# Side-chain changes in an antibody Fv against a Pseudomonas cold-shock protein

The antibody Fv covered several strands of a Pseudomonas cold-shock protein and their adjoining loops, a surface mixing charged, polar and hydrophobic side chains. All structures and outcomes described here were computed, and none was checked by experiment.

Target sequence: MEKLTGTIKSFTVETSFRGSDYEAVVTPDNGGPDIKIKGSNLNPSLKPGEKVTYLTTTDPKGNRYYTLNS

Starting Fv: VH: EVQLVESGGALVQPGRSLRLSCAASGFTFSNYTMHWVRQAPGKGLEWVSGIHWLLGKTGYADSVKGRFTISRDNAKNSLYLQVNSLRAEDTALYYCVKENDFYTYSGLLVKYFEYWGQGTLVTVSS VL: DIVMTQFPLSLPVTPGEPASISCRSSQSLLSINDLNKLDWYLQKPGQSPQLLIYLASNRYSGVPDRFSGSGSGTDFTLKISRVEAEDVGVYYCMQDYGGFTFGQGTRLEIK

The predicted pose of the binder on its target:
Amino acid sequence: MEKLTGTIKSFTVETSFRGSDYEAVVTPDNGGPDIKIKGSNLNPSLKPGEKVTYLTTTDPKGNRYYTLNS
Amino acid sequence: EVQLVESGGALVQPGRSLRLSCAASGFTFSNYTMHWVRQAPGKGLEWVSGIHWLLGKTGYADSVKGRFTISRDNAKNSLYLQVNSLRAEDTALYYCVKENDFYTYSGLLVKYFEYWGQGTLVTVSS
Amino acid sequence: DIVMTQFPLSLPVTPGEPASISCRSSQSLLSINDLNKLDWYLQKPGQSPQLLIYLASNRYSGVPDRFSGSGSGTDFTLKISRVEAEDVGVYYCMQDYGGFTFGQGTRLEIK
């Protein structure tokens, strides 16, 4: 599990009484292309320009995902 | 074994109130979002209300907002629905429903209605 | 409000034959996370509803593999590859994208 850093370019939320689904567009600090990180959280509140850490995770089938570190 | 047992349904006149209860067992009640769903006789299903397990936030169908109040008592493993200003169109079998949720490897939250009780019947008639 | 429309409303089937039930939503059920927020329930005669399929295509634990779900966006299908007598009842789709709305139900009967 590898921790990485970047900056929020955009953060979009779909909210309900049961929490929120989100899509974050993140500019990686390592200079790679912007990535989309999708997830769910109870009260997500990130804004463009905020610094974030994110993880690469791998499922049992070998598929790789980005997740925000929370 | 998960069990949801509803009670409190009755025959009442329009404008009256009832308190519906759901006794839960076989799971850690405080860890789950709970709902009420109703079914008018011979009709389909209609969601009524829900209450989030951690946030305590509530949701209501537009048809019951301001008249119904959902609550829970985690110490008693019980879900409640206070139903006020009852109308003929509130006549239905009221189900207690347990939601399940889990996170995928990619951090997405999956939610569904997992277990339903047998229902308690509310009849609103003049 | 998101309207869910099922068809057919009544489905007589000979045992051993396939069945197909359609569900259409008034708007896309595809979330920002690319999940189709559509579930299927069966209500057998005299019983409470039970979950069959969640997120359009995932069978709930214990549901026989003759049940399958497919579709995306606004159009969804539940298929039973070979209908058995125990499959009789009313099938409901439900959206969980914005609020909660059920279809009107499809009554499956043995003819």

The prefixes H: and L: mark the heavy and light chains, each numbered sequentially; unprefixed residues belong to the target. Initially, both chains surrounded the loop residues Phe17 and Arg18, CDR-H3 extended across Ser40 to Tyr65, and CDR-L1 met Glu14, Asp21 and Lys38. Each variant was made from, and compared with, the parent sequence, meaning the best design so far. Changes were carried forward only where stated.

## H:G50S and H:S106Y

H:Gly50 in CDR-H2 grazed Phe17, and H:Ser106 in CDR-H3 rested on Tyr65. The double variant ranked worse. H:Ser50 packed against Phe17 and H:Tyr106 added a hydrogen bond to Asp59, but H:Trp47 lost Phe17 and H:Thr33 lost Arg18. Disturbed packing around this loop may have outweighed the gains, although neither change was isolated.

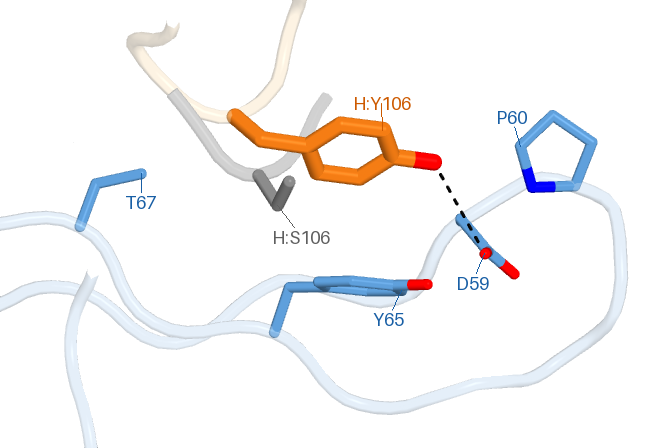
H:S106Y near Asp59, Pro60 and Tyr65, with the old side chain gray, the new one orange and target residues blue. The close-ups each come from a single predicted structure, whose polar contacts are dashed; some don't hold up in repeat predictions, and the text doesn't count them.

## H:K111Y

H:Lys111 in CDR-H3 lay against Arg18, bringing like charges together. With tyrosine, predicted affinity was essentially unchanged. The ring kept the Arg18 contact, while neighboring contacts with that loop were both gained and lost. Removing the positive charge was apparently insufficient to help.

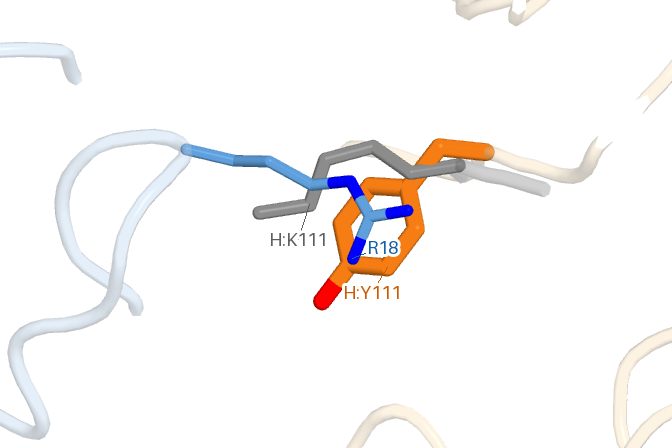
H:K111Y beside Arg18.

## H:K57R

In CDR-H2, H:Lys57 leaned on Phe17. The arginine variant came out level in the prediction. It retained that packing and hydrogen-bonded to Asn43 and the backbones of Phe17 and Leu42. These bonds may only have repaid the cost of displacing water.

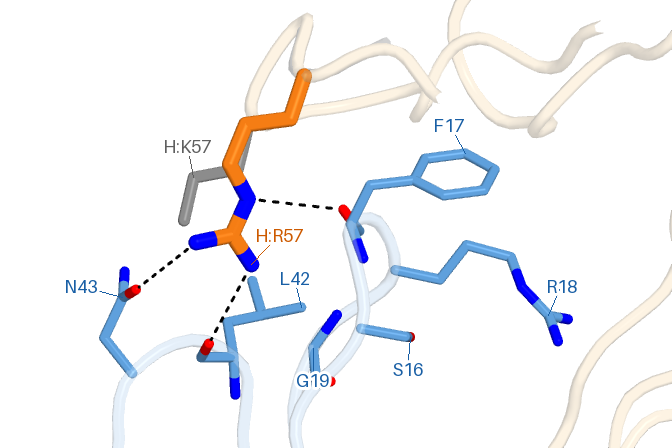
H:K57R with Phe17, Leu42 and Asn43.

## L:Y97E and L:F100W

In CDR-L3, L:Tyr97 packed against and hydrogen-bonded to Glu14, while L:Phe100 touched Phe17 and Arg18. Together the changes underperformed in silico. L:Trp100 kept both partners, but L:Glu97 put a negative charge near Glu14, and contacts elsewhere with Leu42 and Lys38 disappeared. Repulsion was a plausible cause, though the larger ring could have contributed.

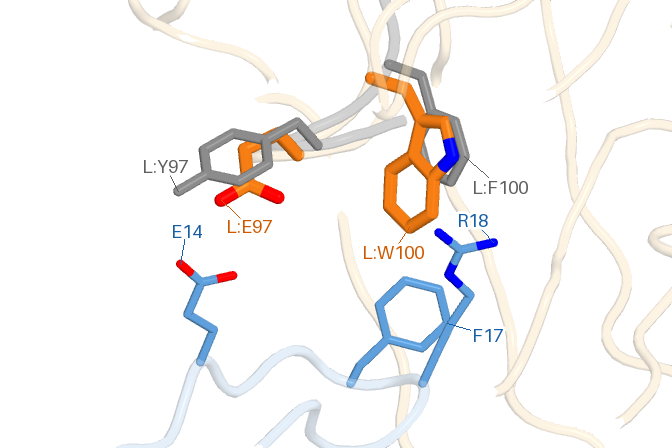
L:Y97E and L:F100W with Glu14, Phe17 and Arg18.

## H:W53P

H:Trp53 in CDR-H2 had no persistent contact with the target. Proline left the ranking about where it was. It also stayed clear of the target, which probably explained the tolerance for so different a residue.

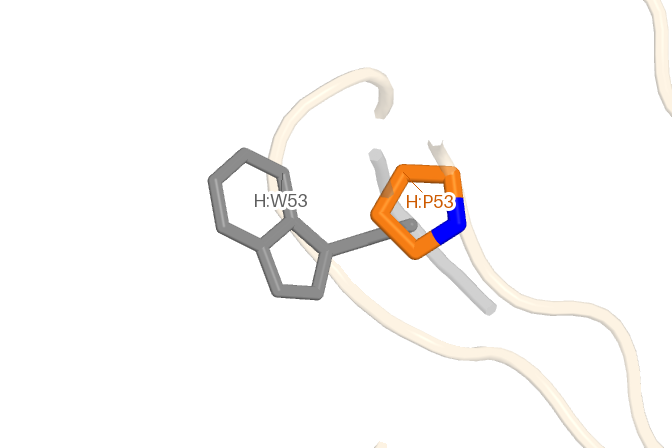
H:W53P, with no target residue near enough to be drawn.

## L:S31K

L:Ser31 in CDR-L1 only brushed Glu14 and Asp21. By the model, the lysine variant was about as likely to bind as the parent sequence. It formed salt bridges with both acids, but neighboring L:Ile32 lost its Asp21 packing and its backbone hydrogen bond to Lys38, possibly cancelling the benefit.

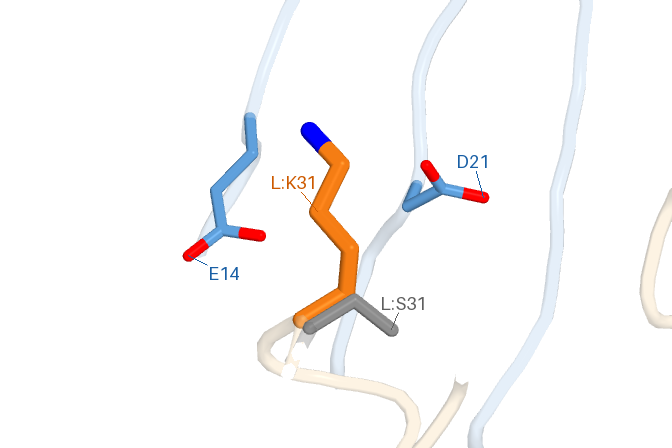
L:S31K with Glu14 and Asp21.

## H:E99L

H:Glu99 in CDR-H3 packed against Arg18 and formed a salt bridge with it. Leucine ranked far worse, and the complex could not be modelled reliably. The likely cause was that a hydrocarbon side chain could not balance the charge of an arginine enclosed by the antibody.

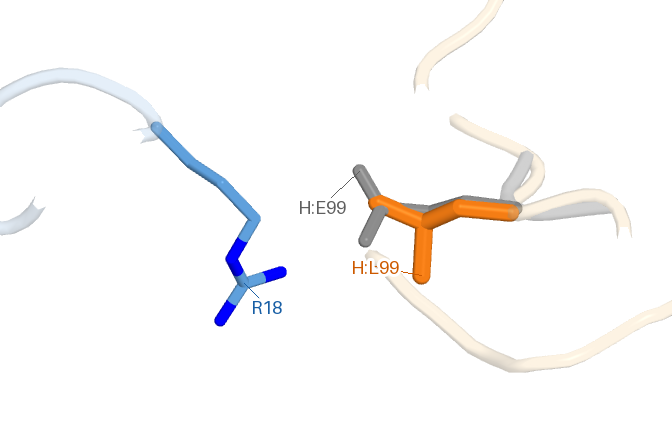
H:E99L beside Arg18, with the variant overlaid on the pose of the parent sequence.

## H:I51R

H:Ile51 in CDR-H2 made marginal contact with Phe17. Arginine performed comparably in silico. Its contact was just as slight, suggesting that this side chain contributed little to the interface.

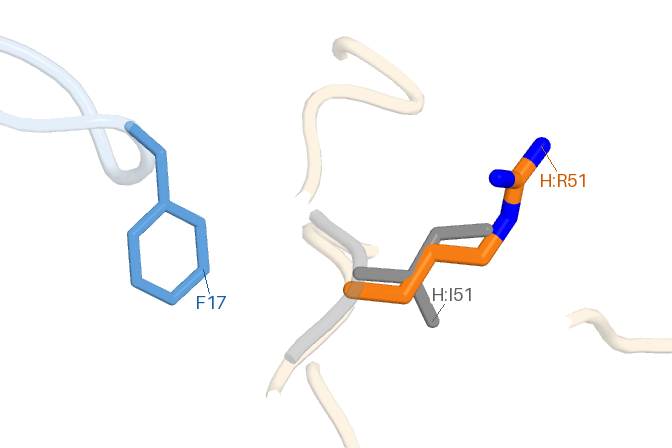
H:I51R near Phe17.

## H:E99Q and H:S106F

These changes replaced H:Glu99, the salt-bridge partner of Arg18, and H:Ser106, which touched Tyr65. The variant came out far behind in the prediction, with no dependable placement on the target. Glutamine approximates glutamate's shape without its charge, so the result fitted a need for an acid, but the phenylalanine could also have been responsible.

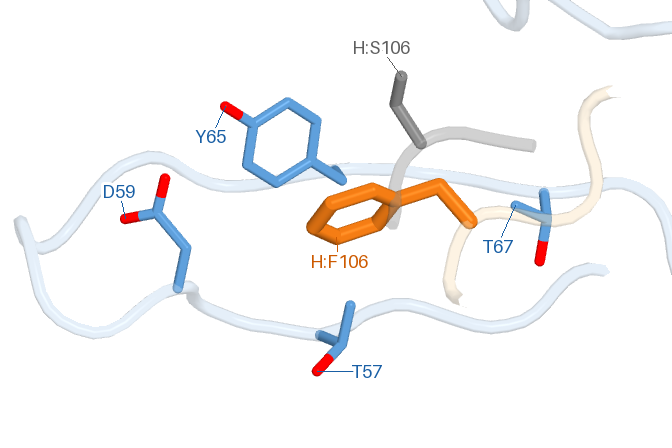
H:S106F with Thr57, Asp59, Tyr65 and Thr67.

## L:N33S

L:Asn33 in CDR-L1 hydrogen-bonded to Asp21, Ser40 and the Gly39 backbone. Serine made no appreciable difference to predicted affinity. It still touched Asp21 and bonded to the backbones of Tyr22 and Gly39, so one polar network seemingly substituted for another.

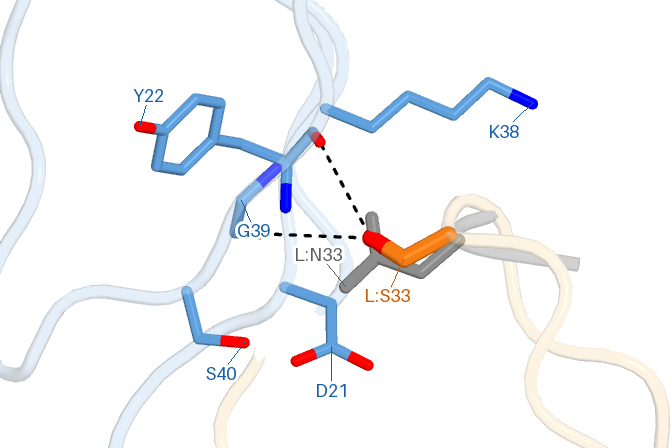
L:N33S among Asp21, Tyr22, Gly39 and Ser40.

## L:Y97L

L:Tyr97, which contacted Glu14 through packing and a hydrogen bond, became leucine. The variant ranked alongside the parent sequence. Leucine made no lasting target contact, implying that these interactions were dispensable and that their loss alone did not explain the earlier result with L:Y97E and L:F100W.

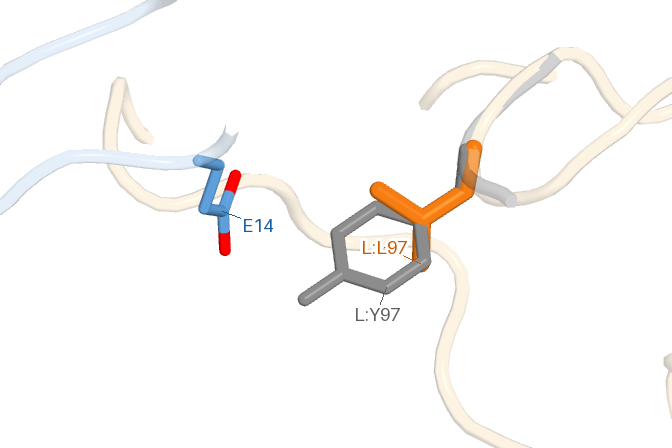
L:Y97L near Glu14.

## L:I32V

L:Ile32 in CDR-L1 sat against Thr12, Glu14, Asp21, Tyr22 and Glu23, its backbone bonding to Glu14 and Lys38. Valine ranked better and entered the parent sequence. It gave up the Glu23 contact and the Lys38 bond, while L:Asn33 and L:Asp34 gained packing against Lys38 and H:Leu54 left Leu42. The smaller branched side chain may have let CDR-L1 settle more comfortably on the strands.

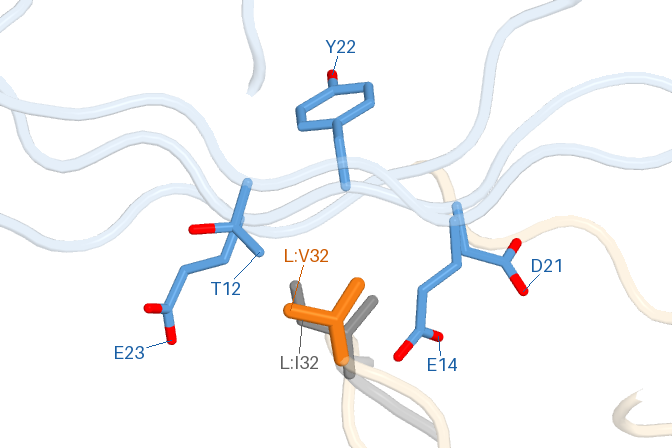
L:I32V with Thr12, Glu14, Asp21, Tyr22 and Glu23.

## H:E99K

This change reversed the charge of H:Glu99, which paired with Arg18. Predicted affinity was far lower, and no trustworthy binding geometry emerged. Lysine presumably replaced attraction with repulsion, consistent with the poor showing of every variant lacking this glutamate.

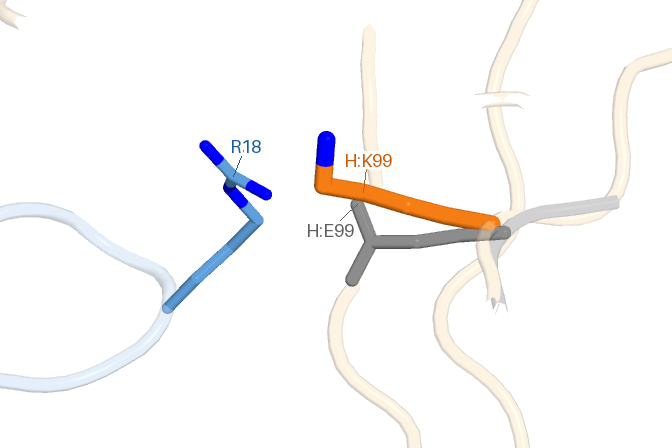
H:E99K beside Arg18, with the variant overlaid on the pose of the parent sequence.

## H:Y105H

H:Tyr105 in CDR-H3 covered Asp59 and Pro60. With histidine, the Fv was less likely to bind, by the model. The smaller ring contacted Tyr65 instead, and H:Leu108 lost its hold on Lys38. Aromatic rings pack well against proline, and losing that arrangement may have been costly.

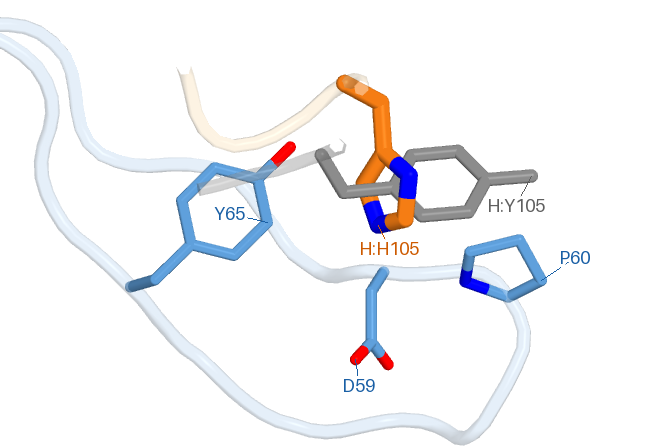
H:Y105H with Asp59, Pro60 and Tyr65.

## L:D96E

L:Asp96 in CDR-L3 also formed a salt bridge with Arg18. Glutamate came out neither ahead nor behind in the prediction. The bridge persisted, suggesting that the site accommodated an acid of either length.

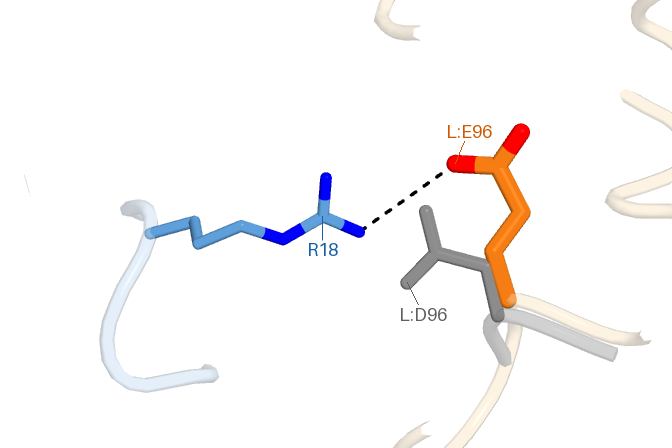
L:D96E beside Arg18.

## L:V32N and L:F100Y

L:Val32 lay against Thr12, Glu14, Asp21 and Tyr22, and L:Phe100 against Phe17 and Arg18. The variant underperformed severely in silico, and its position on the target was uncertain. Both changes put polar groups at packing sites, perhaps without suitable hydrogen-bond partners, but their effects could not be separated.

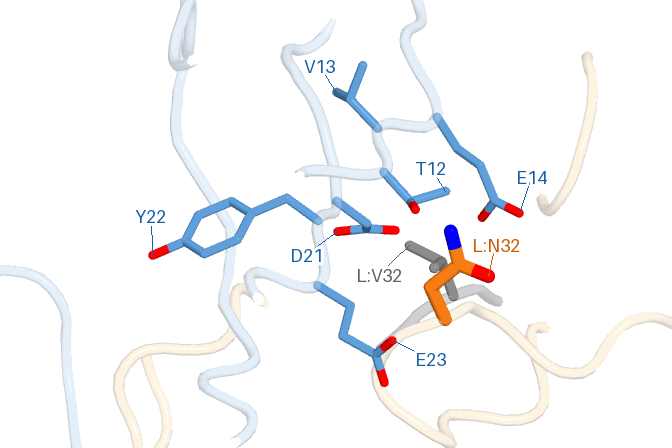
L:V32N near Thr12, Glu14, Asp21 and Tyr22, with the variant overlaid on the pose of the parent sequence.

## H:L109F and H:K111Q

In CDR-H3, H:Leu109 engaged Ser40 through a backbone hydrogen bond, and H:Lys111 abutted the like-charged Arg18. Predicted affinity was higher, and both changes were carried forward. H:Phe109 kept the bond and spread over Ser40, Asn41 and Leu42. Neutral H:Gln111 bonded to the Arg18 backbone, and H:Tyr103 to the Ser40 backbone, although H:Leu108 lost contact with Lys38. Broader packing and relieved repulsion may both have helped. Neither change was tried alone, and H:K111Y had removed the same charge without benefit.

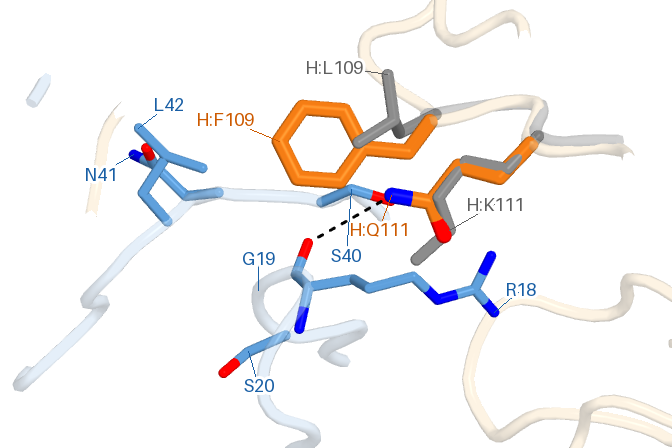
H:L109F and H:K111Q with Arg18, Ser40, Asn41 and Leu42.

## H:L108K

In the updated parent sequence, H:Leu108 in CDR-H3 touched only Gly39. The lysine variant came out ahead in the prediction and was retained. H:Lys108 packed against both Gly39 and Lys38. Its long, flexible side chain may have restored useful packing, but it formed no salt bridge and lay beside another lysine, so the contacts did not fully explain the gain.

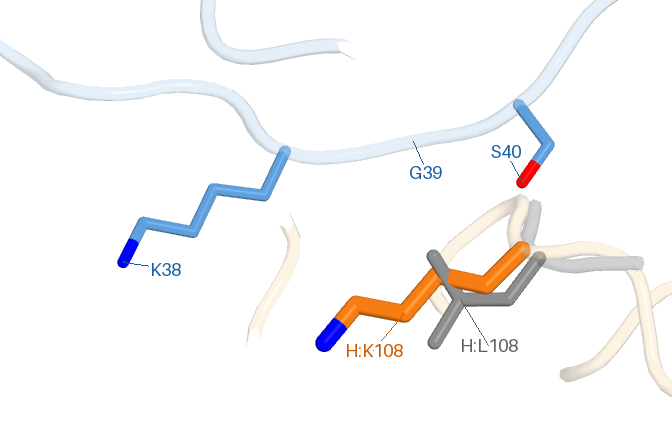
H:L108K with Lys38, Gly39 and Ser40.

## The resulting Fv and the target's preferences

The best design combined L:I32V, H:L108K, H:L109F and H:K111Q. It ranked far better than the starting Fv, and its interface was predicted with confidence.

Final Fv: VH: EVQLVESGGALVQPGRSLRLSCAASGFTFSNYTMHWVRQAPGKGLEWVSGIHWLLGKTGYADSVKGRFTISRDNAKNSLYLQVNSLRAEDTALYYCVKENDFYTYSGKFVQYFEYWGQGTLVTVSS VL: DIVMTQFPLSLPVTPGEPASISCRSSQSLLSVNDLNKLDWYLQKPGQSPQLLIYLASNRYSGVPDRFSGSGSGTDFTLKISRVEAEDVGVYYCMQDYGGFTFGQGTRLEIK

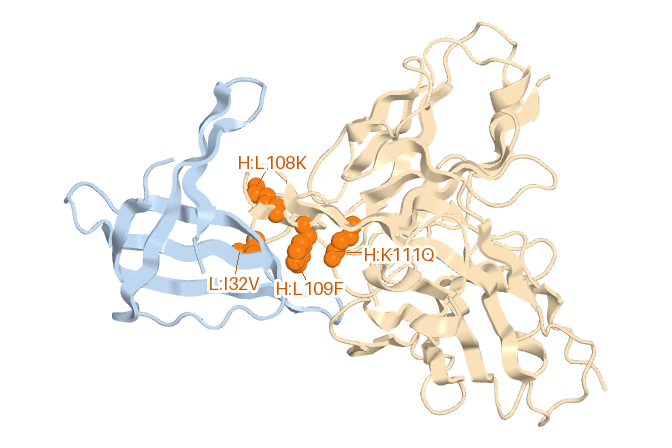
The whole final complex, with the target pale blue, the Fv pale orange and side chains that differ from the start as orange spheres.

Above all, the predictions favored an acidic partner for Arg18 at H:Glu99, accompanied by aspartate or glutamate at L:96. They favored keeping L:Phe100 against Phe17 and Arg18, and H:Tyr105 over Asp59 and Pro60. On the strands, they preferred compact, nonpolar L:Val32 near Thr12 and Tyr22, and H:Lys108 beside Lys38 and Gly39. Aromatic H:Phe109 across Ser40 to Leu42 was favored jointly with neutral H:Gln111 beside Arg18.

The predictions argued against removing or reversing the charge of H:Glu99 and against histidine at H:105. Evidence from paired changes, and therefore less certain, also disfavored an acid facing Glu14, asparagine at L:32, larger or more polar rings at L:100, serine at H:50 and aromatic residues at H:106. Extra hydrogen bonds or salt bridges from H:57 and L:31 brought no predicted advantage, suggesting that close fit around the existing Arg18 charge pairing mattered more than additional polar contacts.